Interviewer: The target is a helix-turn-helix type 11 domain-containing protein from Anaerolineaceae, possibly just one domain of it, and the binder is a 90-residue minibinder.

Target sequence: MDKTNKTEPAVGGGGQGLRTRGSVRYLDYTLVNILRQLPAGEKISMTDLAAARGCSERELRARIEALRRAGYPILSSTAKGGSGYWLDPAPEAVKQWKARTVRRAVKIIGLANAVQLELWDGDDEHNLDN

Starting design: MSEQEELVDELIKKALDNVDDPKVRGIILDAVNDIAFGGEDPEVAVKHAKKKIEILKKVLKEYPEKLSRQTRELMEDVIKALEKLIKKYQ

Folding the sequences together gives this model.
Amino acid sequence: MDKTNKTEPAVGGGGQGLRTRGSVRYLDYTLVNILRQLPAGEKISMTDLAAARGCSERELRARIEALRRAGYPILSSTAKGGSGYWLDPAPEAVKQWKARTVRRAVKIIGLANAVQLELWDGDDEHNLDN
Amino acid sequence: MSEQEELVDELIKKALDNVDDPKVRGIILDAVNDIAFGGEDPEVAVKHAKKKIEILKKVLKEYPEKLSRQTRELMEDVIKALEKLIKKYQ
């Protein structure tokens, strides 16, 4: 997801005092990791997620809001099938539907795209050399 | 996946699997976040890393009987990773 080194200017404008006071809302990578480990189709309650993360529910909500503002697709429900948090409700059925559509398009377009996809897979597979 | 991302994922898994006390787990995971996120501003990253090392060492010293061996070993591993981060930016 965020594997690019985003080089941002080191000098912040006139908000420095505000950004260094109090709790700086950095992105909580461990929350994302916990949510990514959920079995497909499952939700985790606020109470259980806060316990797993080791923080209060108030703190959890603040960290989730920061992640949502940064573009992480964390969703929540209060009623249907139980309340809880999960990543992107499009994922299972919609991602499978989209993946099926992409595979059909790649098949039609042919060899040039297959070469591009092979290079992408190579990068992922090199992490397995460990 | 980078070597740093693999280390972070391993530390998180160990914290979830082996640390029963949510307060202690939270302290450990707060420190692991600094390892994962600590590349934006070296001065800020070093400051946060030093603070987390101090907190972890205090817990190790003040509450040894409440910590399992696995929890103590994990905390020491996190301290080592934070120390490496500090050295990287010096």
């Amino acid at each position: 997801m965020d594997k690019t080194n985003k080089t941002e200017p080191a000098v912040g404008g006139g908000g420095q005092g505000l950004r260094t006071r109090g709790s700086v809302r950095y992105l909580d990578y461990t929350l994302v990791n916990i949510l990514r480990q959920l079995p497909a189709g499952e939700k985790i309650s606020m109470t259980d997620l806060a316990a797993a993360r080791g923080c209060s529910e108030r703190e959890l909500r603040a960290r989730i809001e920061a992640l949502r503002r940064a573009g992480y697709p964390i969703l929540s429900s209060t009623a249907k099938g139980g309340s809880g948090y999960w990543l992107d409700p499009a994922p299972e059925a919609v991602k499978q539907w989209k993946a099926r559509t992409v595979r059909r398009a790649v098949k039609i377009i042919g060899l040039a795209n297959a070469v591009q996809l092979e290079l992408w897979d190579g990068d992922d597979e090199h992490n397995l050399d460990n | 996946m980078s070597e740093q991302e693999e280390l972070v994922d391993e530390l998180i898994k160990k914290a979830l699997d082996n640390v029963d006390d949510p307060k202690v787990r939270g302290i450990i995971l707060d420190a692991v976040n600094d390892i994962a996120f600590g590349g934006e501003d070296p001065e800020v990253a070093v400051k946060h890393a030093k603070k987390k090392i101090e907190i972890l060492k205090k817990v190790l010293k003040e509450y040894p009987e409440k910590l399992s061996r696995q929890t103590r070993e994990l905390m020491e591993d996190v301290i080592k990773a934070l120390e490496k981060l500090i050295k990287k930016y010096q």

How does it sit?

Designer: On its first two helices. From the first, Val8, Asp9, Ile12 and Leu16 meet target Tyr29, Thr30, Asn33 and Ile34. The second runs from target Ala51 and Arg53 to the loop around Leu27. All structures and binding changes here are computed, not measured.

Interviewer: Take Gly26 to Tyr with Asp30 to Tyr. Gly26 grazes target Arg53 and Gly54, and Asp30 forms salt bridges with target Arg53 and Arg63. Is binding gained or reduced?

Designer: Sharply reduced, in the prediction, with no reliable pose. Crowding or the lost charge could be responsible. The start remains the incumbent, our best design so far.

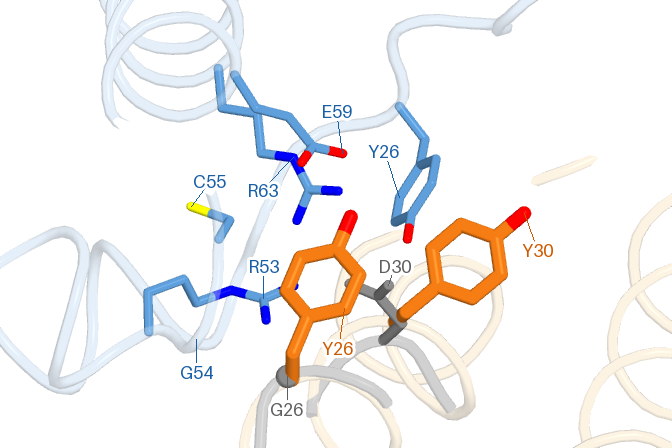
Gly26 to Tyr and Asp30 to Tyr near target Arg53, Gly54 and Arg63, with old side chains gray, new ones orange and target residues blue. Throughout, dashed lines are the polar contacts of just the one model drawn; the description keeps to bonds found in a majority of the models.

Interviewer: Next, Glu6 to Asn, which has no steady target contact, with Gly26 to Asn, beside target Arg53. Summarise the consequence.

Designer: Greatly reduced predicted binding, and no clear placement. Position 26 may lack room for a side chain, though neither swap is isolated.

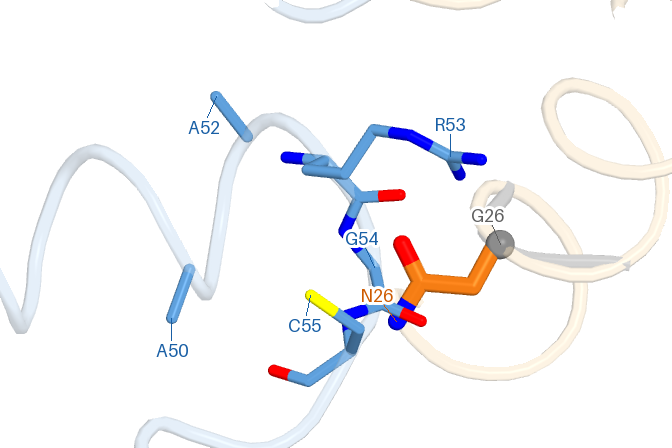
Gly26 to Asn beside target Ala52, Arg53 and Gly54.

Interviewer: Asp30 to Tyr replaces the arginines' partner, and Ala36 to Tyr a small residue against target Tyr29. Does binding survive both intact?

Designer: No, it is predicted to weaken badly, leaving no trustworthy pose. Tyrosine cannot form the salt bridges, and it may also be too bulky at 36.

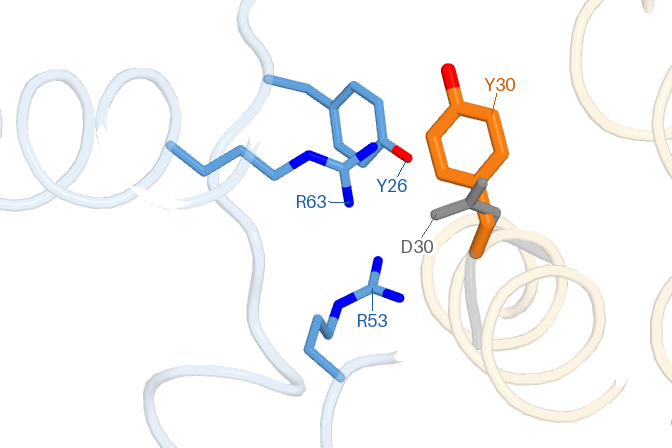
Asp30 to Tyr near target Tyr26, Arg53 and Arg63.

Interviewer: Would Glu40 to Val with Pro64 to Gly be a step backward? Neither old residue steadily touches the target.

Designer: No, a predicted step forward, and the new incumbent. Val40 packs on target Val24, while Gly64 makes no lasting contact. The pose shifts: Asp34 hydrogen-bonds to target Tyr26, Phe37 trades target Leu27 for Arg25, and Ile12 leaves target Tyr29. The new hydrophobic contact plausibly helps, but the glycine may contribute.

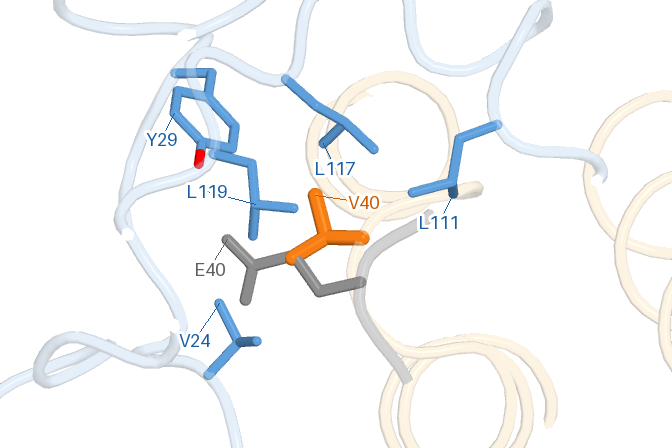
Glu40 to Val near target Val24 and Tyr29.

Interviewer: Ile12 rests on target Thr30 and Asn33. Does Ile12 to Val leave affinity intact?

Designer: No, predicted affinity drops steeply, and the pose becomes uncertain. Valine is only one carbon smaller, so the packing here probably needs isoleucine's reach.

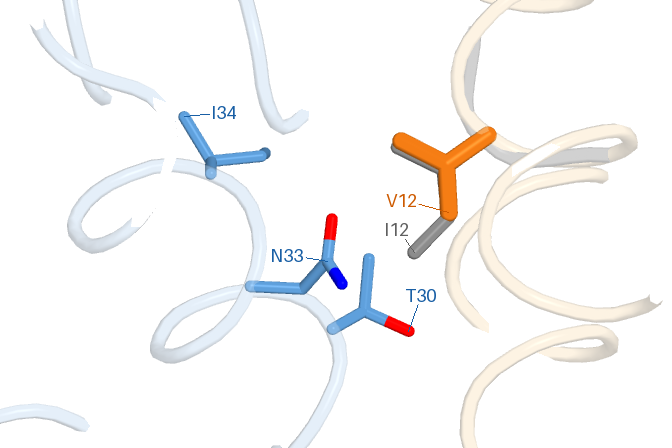
Ile12 to Val facing target Thr30, Asn33 and Ile34.

Interviewer: Consider Asn33 to Ser with Tyr89 to Phe. Binder Asn33 hydrogen-bonds to target Tyr26 and the backbone of Leu27, Tyr29 and Thr30, and lies against Asp28. Tyr89 has no steady contact. Would you expect a looser hold?

Designer: Yes, much looser as modelled, with no settled pose. I suspect serine is too short to reproduce that network, though the second swap clouds the reading.

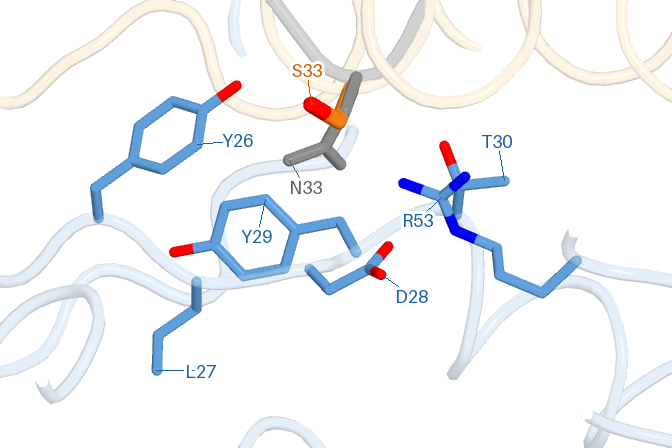
Asn33 to Ser beside target Tyr26 through Thr30.

Interviewer: Now Asp30 to Asn, at the salt bridges, with Val32 to Ile, which brushes target Thr30. Is binding gained or reduced?

Designer: Reduced, by the prediction. In a shifted pose, Asn30 hydrogen-bonds to target Arg53 only, and Ile32 has no steady partner. Binder Asn33 gains packing on target Tyr26, but Phe37 loses target Arg25. Asparagine keeps aspartate's shape without its charge, which may explain the loss.

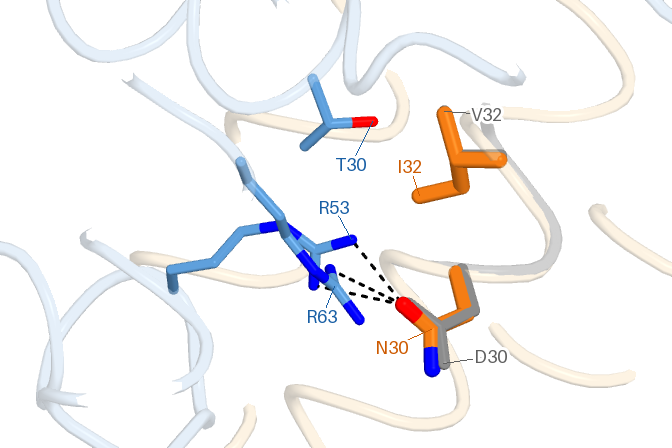
Asp30 to Asn and Val32 to Ile near target Thr30, Arg53 and Arg63.

Interviewer: Summarise the effect of Leu29 to Val with Asp30 to Glu. Leu29 packs on target Thr30 and Arg53, next to Asp30's salt bridges.

Designer: Much weaker computed binding, without a dependable pose. Keeping the charge isn't enough in this pair. Glutamate may overreach, or valine may fall short.

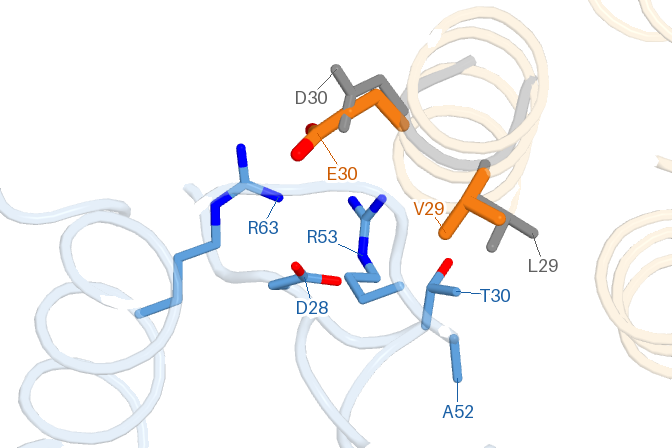
Leu29 to Val and Asp30 to Glu near target Thr30, Arg53 and Arg63.

Interviewer: Does binding survive Asn33 to Leu, at the centre of the hydrogen bonds to the target backbone?

Designer: No, predicted binding falls heavily and no firm pose emerges. Leucine is similar in size but cannot hydrogen-bond through its side chain, so the amide likely matters.

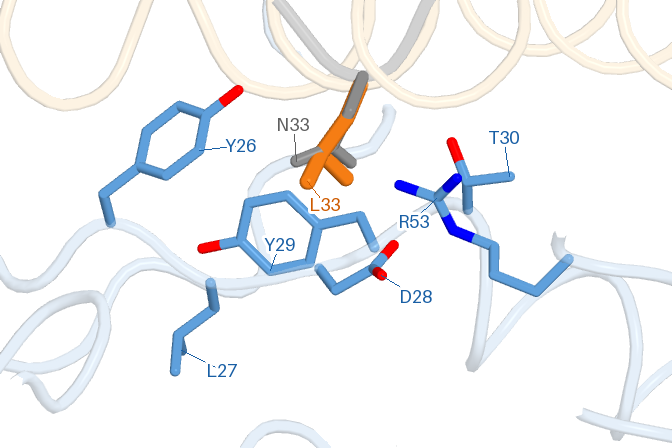
Asn33 to Leu beside target Leu27, Asp28, Tyr29 and Thr30.

Interviewer: Binder Arg25 hydrogen-bonds to the backbone of target Ala51 and Ala52. Would Arg25 to Ile be a step backward?

Designer: Yes, a large one in the prediction, with no convincing placement. Arginine can donate hydrogen bonds to carbonyls at the end of that target helix, and isoleucine presumably leaves them unpartnered.

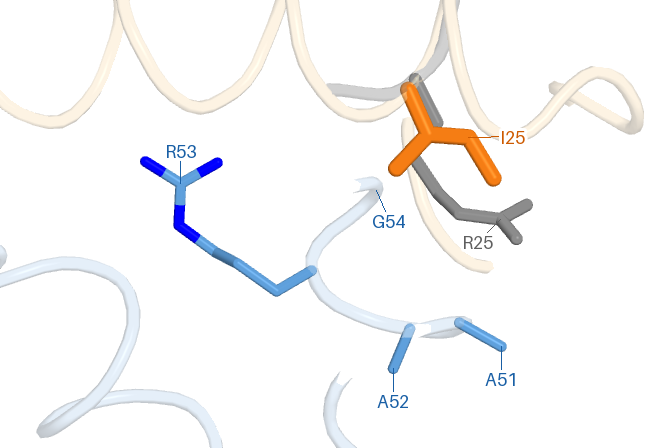
Arg25 to Ile near target Ala51, Ala52 and Arg53.

Interviewer: Does Gln4 to Ile with Asp30 to Leu leave affinity intact? Gln4 has no regular contact, and Asp30 pairs with both target arginines.

Designer: No, computed affinity plunges, and the pose is unresolved. A greasy side chain facing two positive charges is the likelier cause.

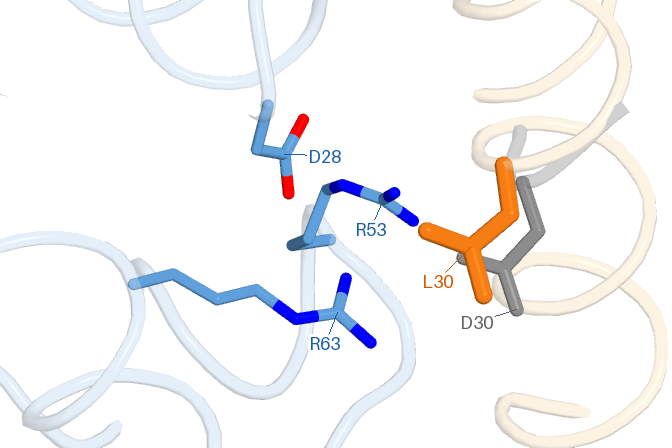
Asp30 to Leu facing target Arg53 and Arg63.

Interviewer: Asn33 to His changes the residue bonded to the target backbone, and Val40 to Trp the one against target Val24. Would they loosen the hold?

Designer: Yes, the predicted hold loosens, and the binder sits differently. His33 packs on target Tyr29, Val32, Arg36 and Tyr72, hydrogen-bonding to the last, while Trp40 lies on target Arg36. These contacts apparently don't make up for the original network.

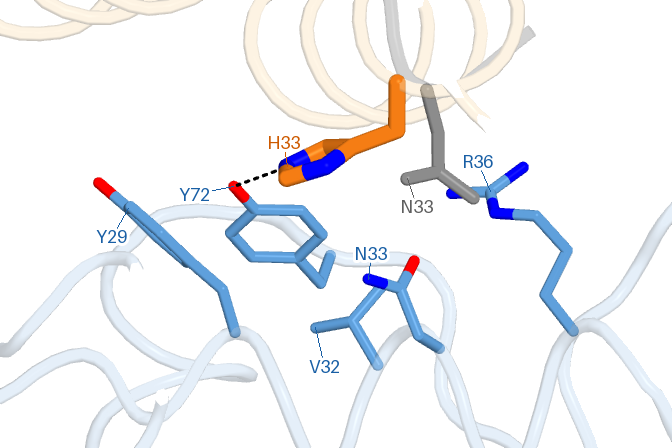
Asn33 to His near target Tyr29, Val32, Arg36 and Tyr72.

Interviewer: Asp34 hydrogen-bonds to target Tyr26. Is binding gained or reduced with Asp34 to Ala?

Designer: Gained, as predicted, so this becomes the incumbent. The pose shifts, and Ala34 bonds to target Tyr26 through its own backbone. Perhaps the smaller side chain lets the ring approach without burying a charge.

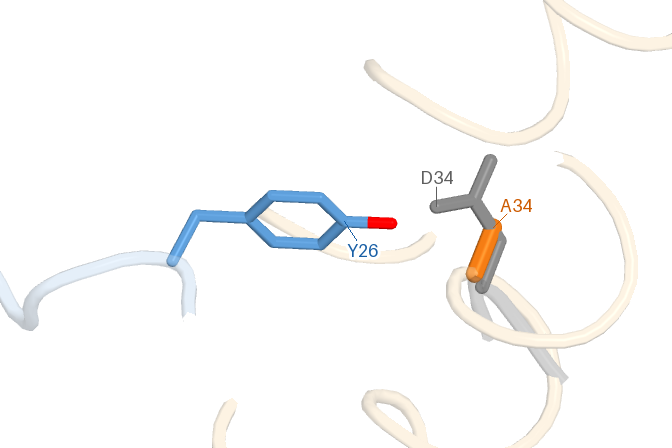
Asp34 to Ala beside target Tyr26.

Interviewer: Summarise Asp9 to Asn with Phe37 to His. Asp9 now only skims target Asn33 and Gln37, while Phe37 packs on target Val24, Arg25, Tyr26 and Tyr29.

Designer: Enhanced predicted binding, and both swaps join the incumbent. Asn9 hydrogen-bonds to target Asn33. His37 packs on target Tyr26, Leu27 and Tyr29 and bonds to the Leu27 backbone. As the pose shifts, Gly26's backbone bonds to target Arg53 and Val44 meets target Tyr26, while Leu29 loses its packing and binder Asn33 its hydrogen bonds with target Thr30. Histidine offers a ring that can also hydrogen-bond, which may suit this loop, but the credit can't be divided.

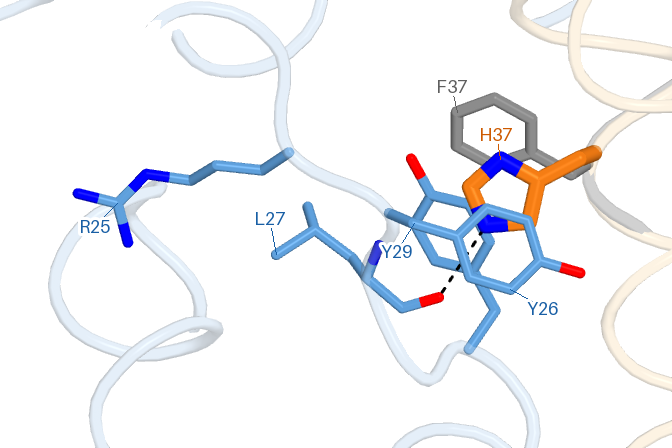
Phe37 to His among target Arg25, Tyr26, Leu27 and Tyr29.

Interviewer: Binder Asn33 now bonds to the backbone of target Leu27 and Tyr29 and packs on Asp28 and Thr30. Does binding survive Asn33 to Ser alone?

Designer: No, it is predicted to weaken drastically, with no credible pose. Serine suffices for the loss here, probably because one short hydroxyl cannot bridge both backbone groups.

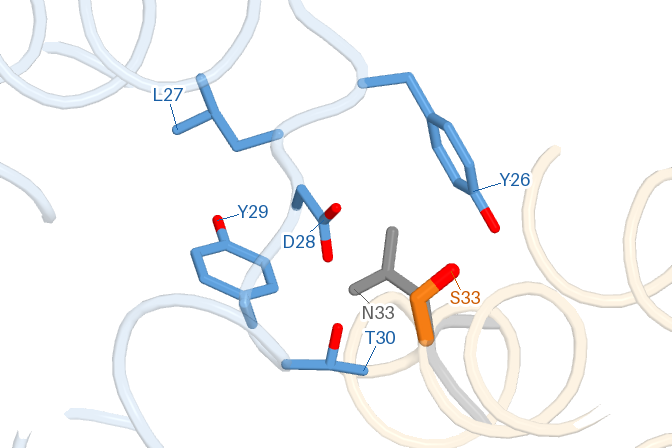
Asn33 to Ser next to target Leu27, Asp28, Tyr29 and Thr30.

Interviewer: Glu76, on the fourth helix, has no steady target contact. Would Glu76 to Asn be a step backward?

Designer: No, more like standing still in the prediction. The pose shifts, but Asn76 also stays clear of the target. The incumbent keeps Glu76.

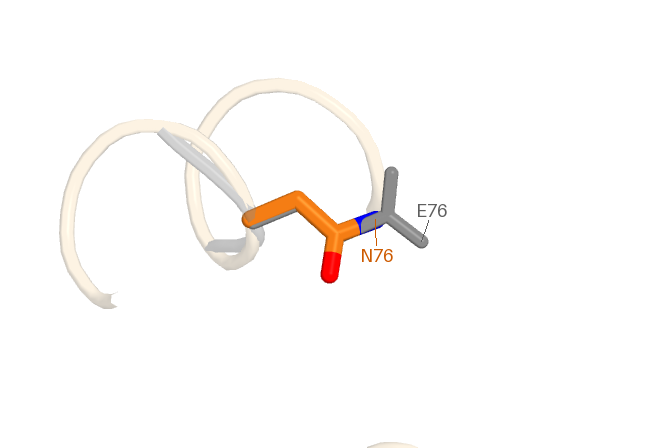
Glu76 to Asn, with no target residue close enough to draw.

Interviewer: Leu29 lies against target Arg53, and Asp41, in a loop, just reaches target Val24. Does Leu29 to Tyr with Asp41 to Ser leave affinity intact?

Designer: No, predicted affinity drops a long way, and no pose is assured. Tyrosine may not fit where leucine does, although the loop swap could share the blame.

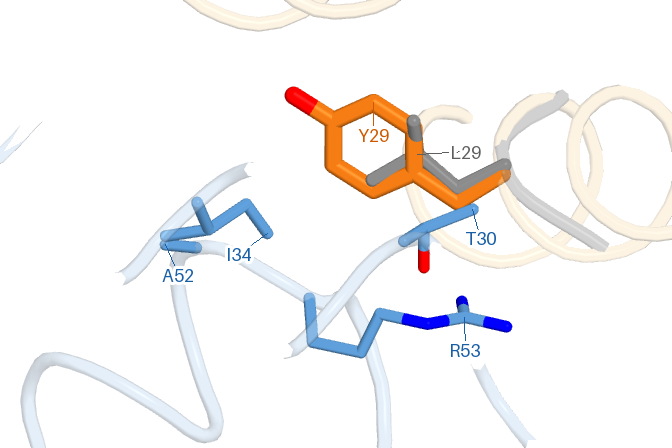
Leu29 to Tyr near target Thr30, Ile34, Ala52 and Arg53.

Interviewer: Which design comes out best overall?

Designer: The one carrying Asp9 to Asn, Asp34 to Ala, Phe37 to His, Glu40 to Val and Pro64 to Gly. It is predicted to bind far better than the start, with a confidently modelled interface.

Final sequence: MSEQEELVNELIKKALDNVDDPKVRGIILDAVNAIAHGGVDPEVAVKHAKKKIEILKKVLKEYGEKLSRQTRELMEDVIKALEKLIKKYQ

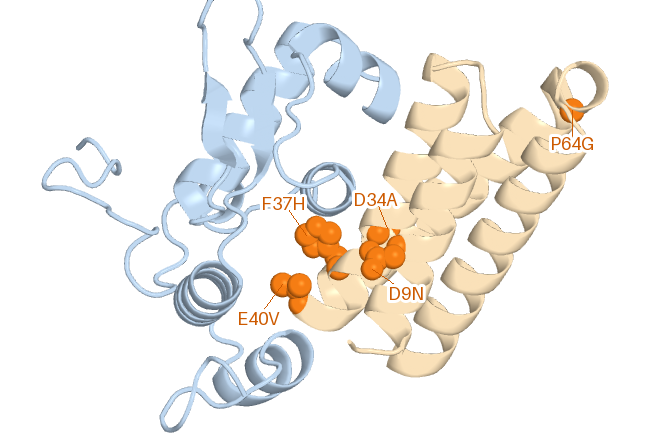
The final complex, with the target pale blue, the binder pale orange and the side chains that differ from the start as orange spheres.

Interviewer: So what does this target want from a binder?

Designer: The predictions favor an asparagine at 33 bonding to the backbone of target Leu27 and Tyr29, an arginine at 25 reaching the Ala51 backbone, and an isoleucine at 12 against target Thr30 and Asn33. Single swaps at each are very costly. They also favor Asp30 between target Arg53 and Arg63, with Gly26 and Leu29 nearby, though that evidence comes from paired swaps.

Around target Tyr26 and Tyr29, they prefer uncharged side chains: a small Ala34, a hydrogen-bonding ring in His37 and a compact hydrophobic Val40, which ends up against Tyr29. Asn9 supplies a polar partner for target Asn33. The things to avoid are bulk at 26, a change of size at 29, shortening 12, losing the charge at 30, and stripping the hydrogen-bonding groups from 25 or 33.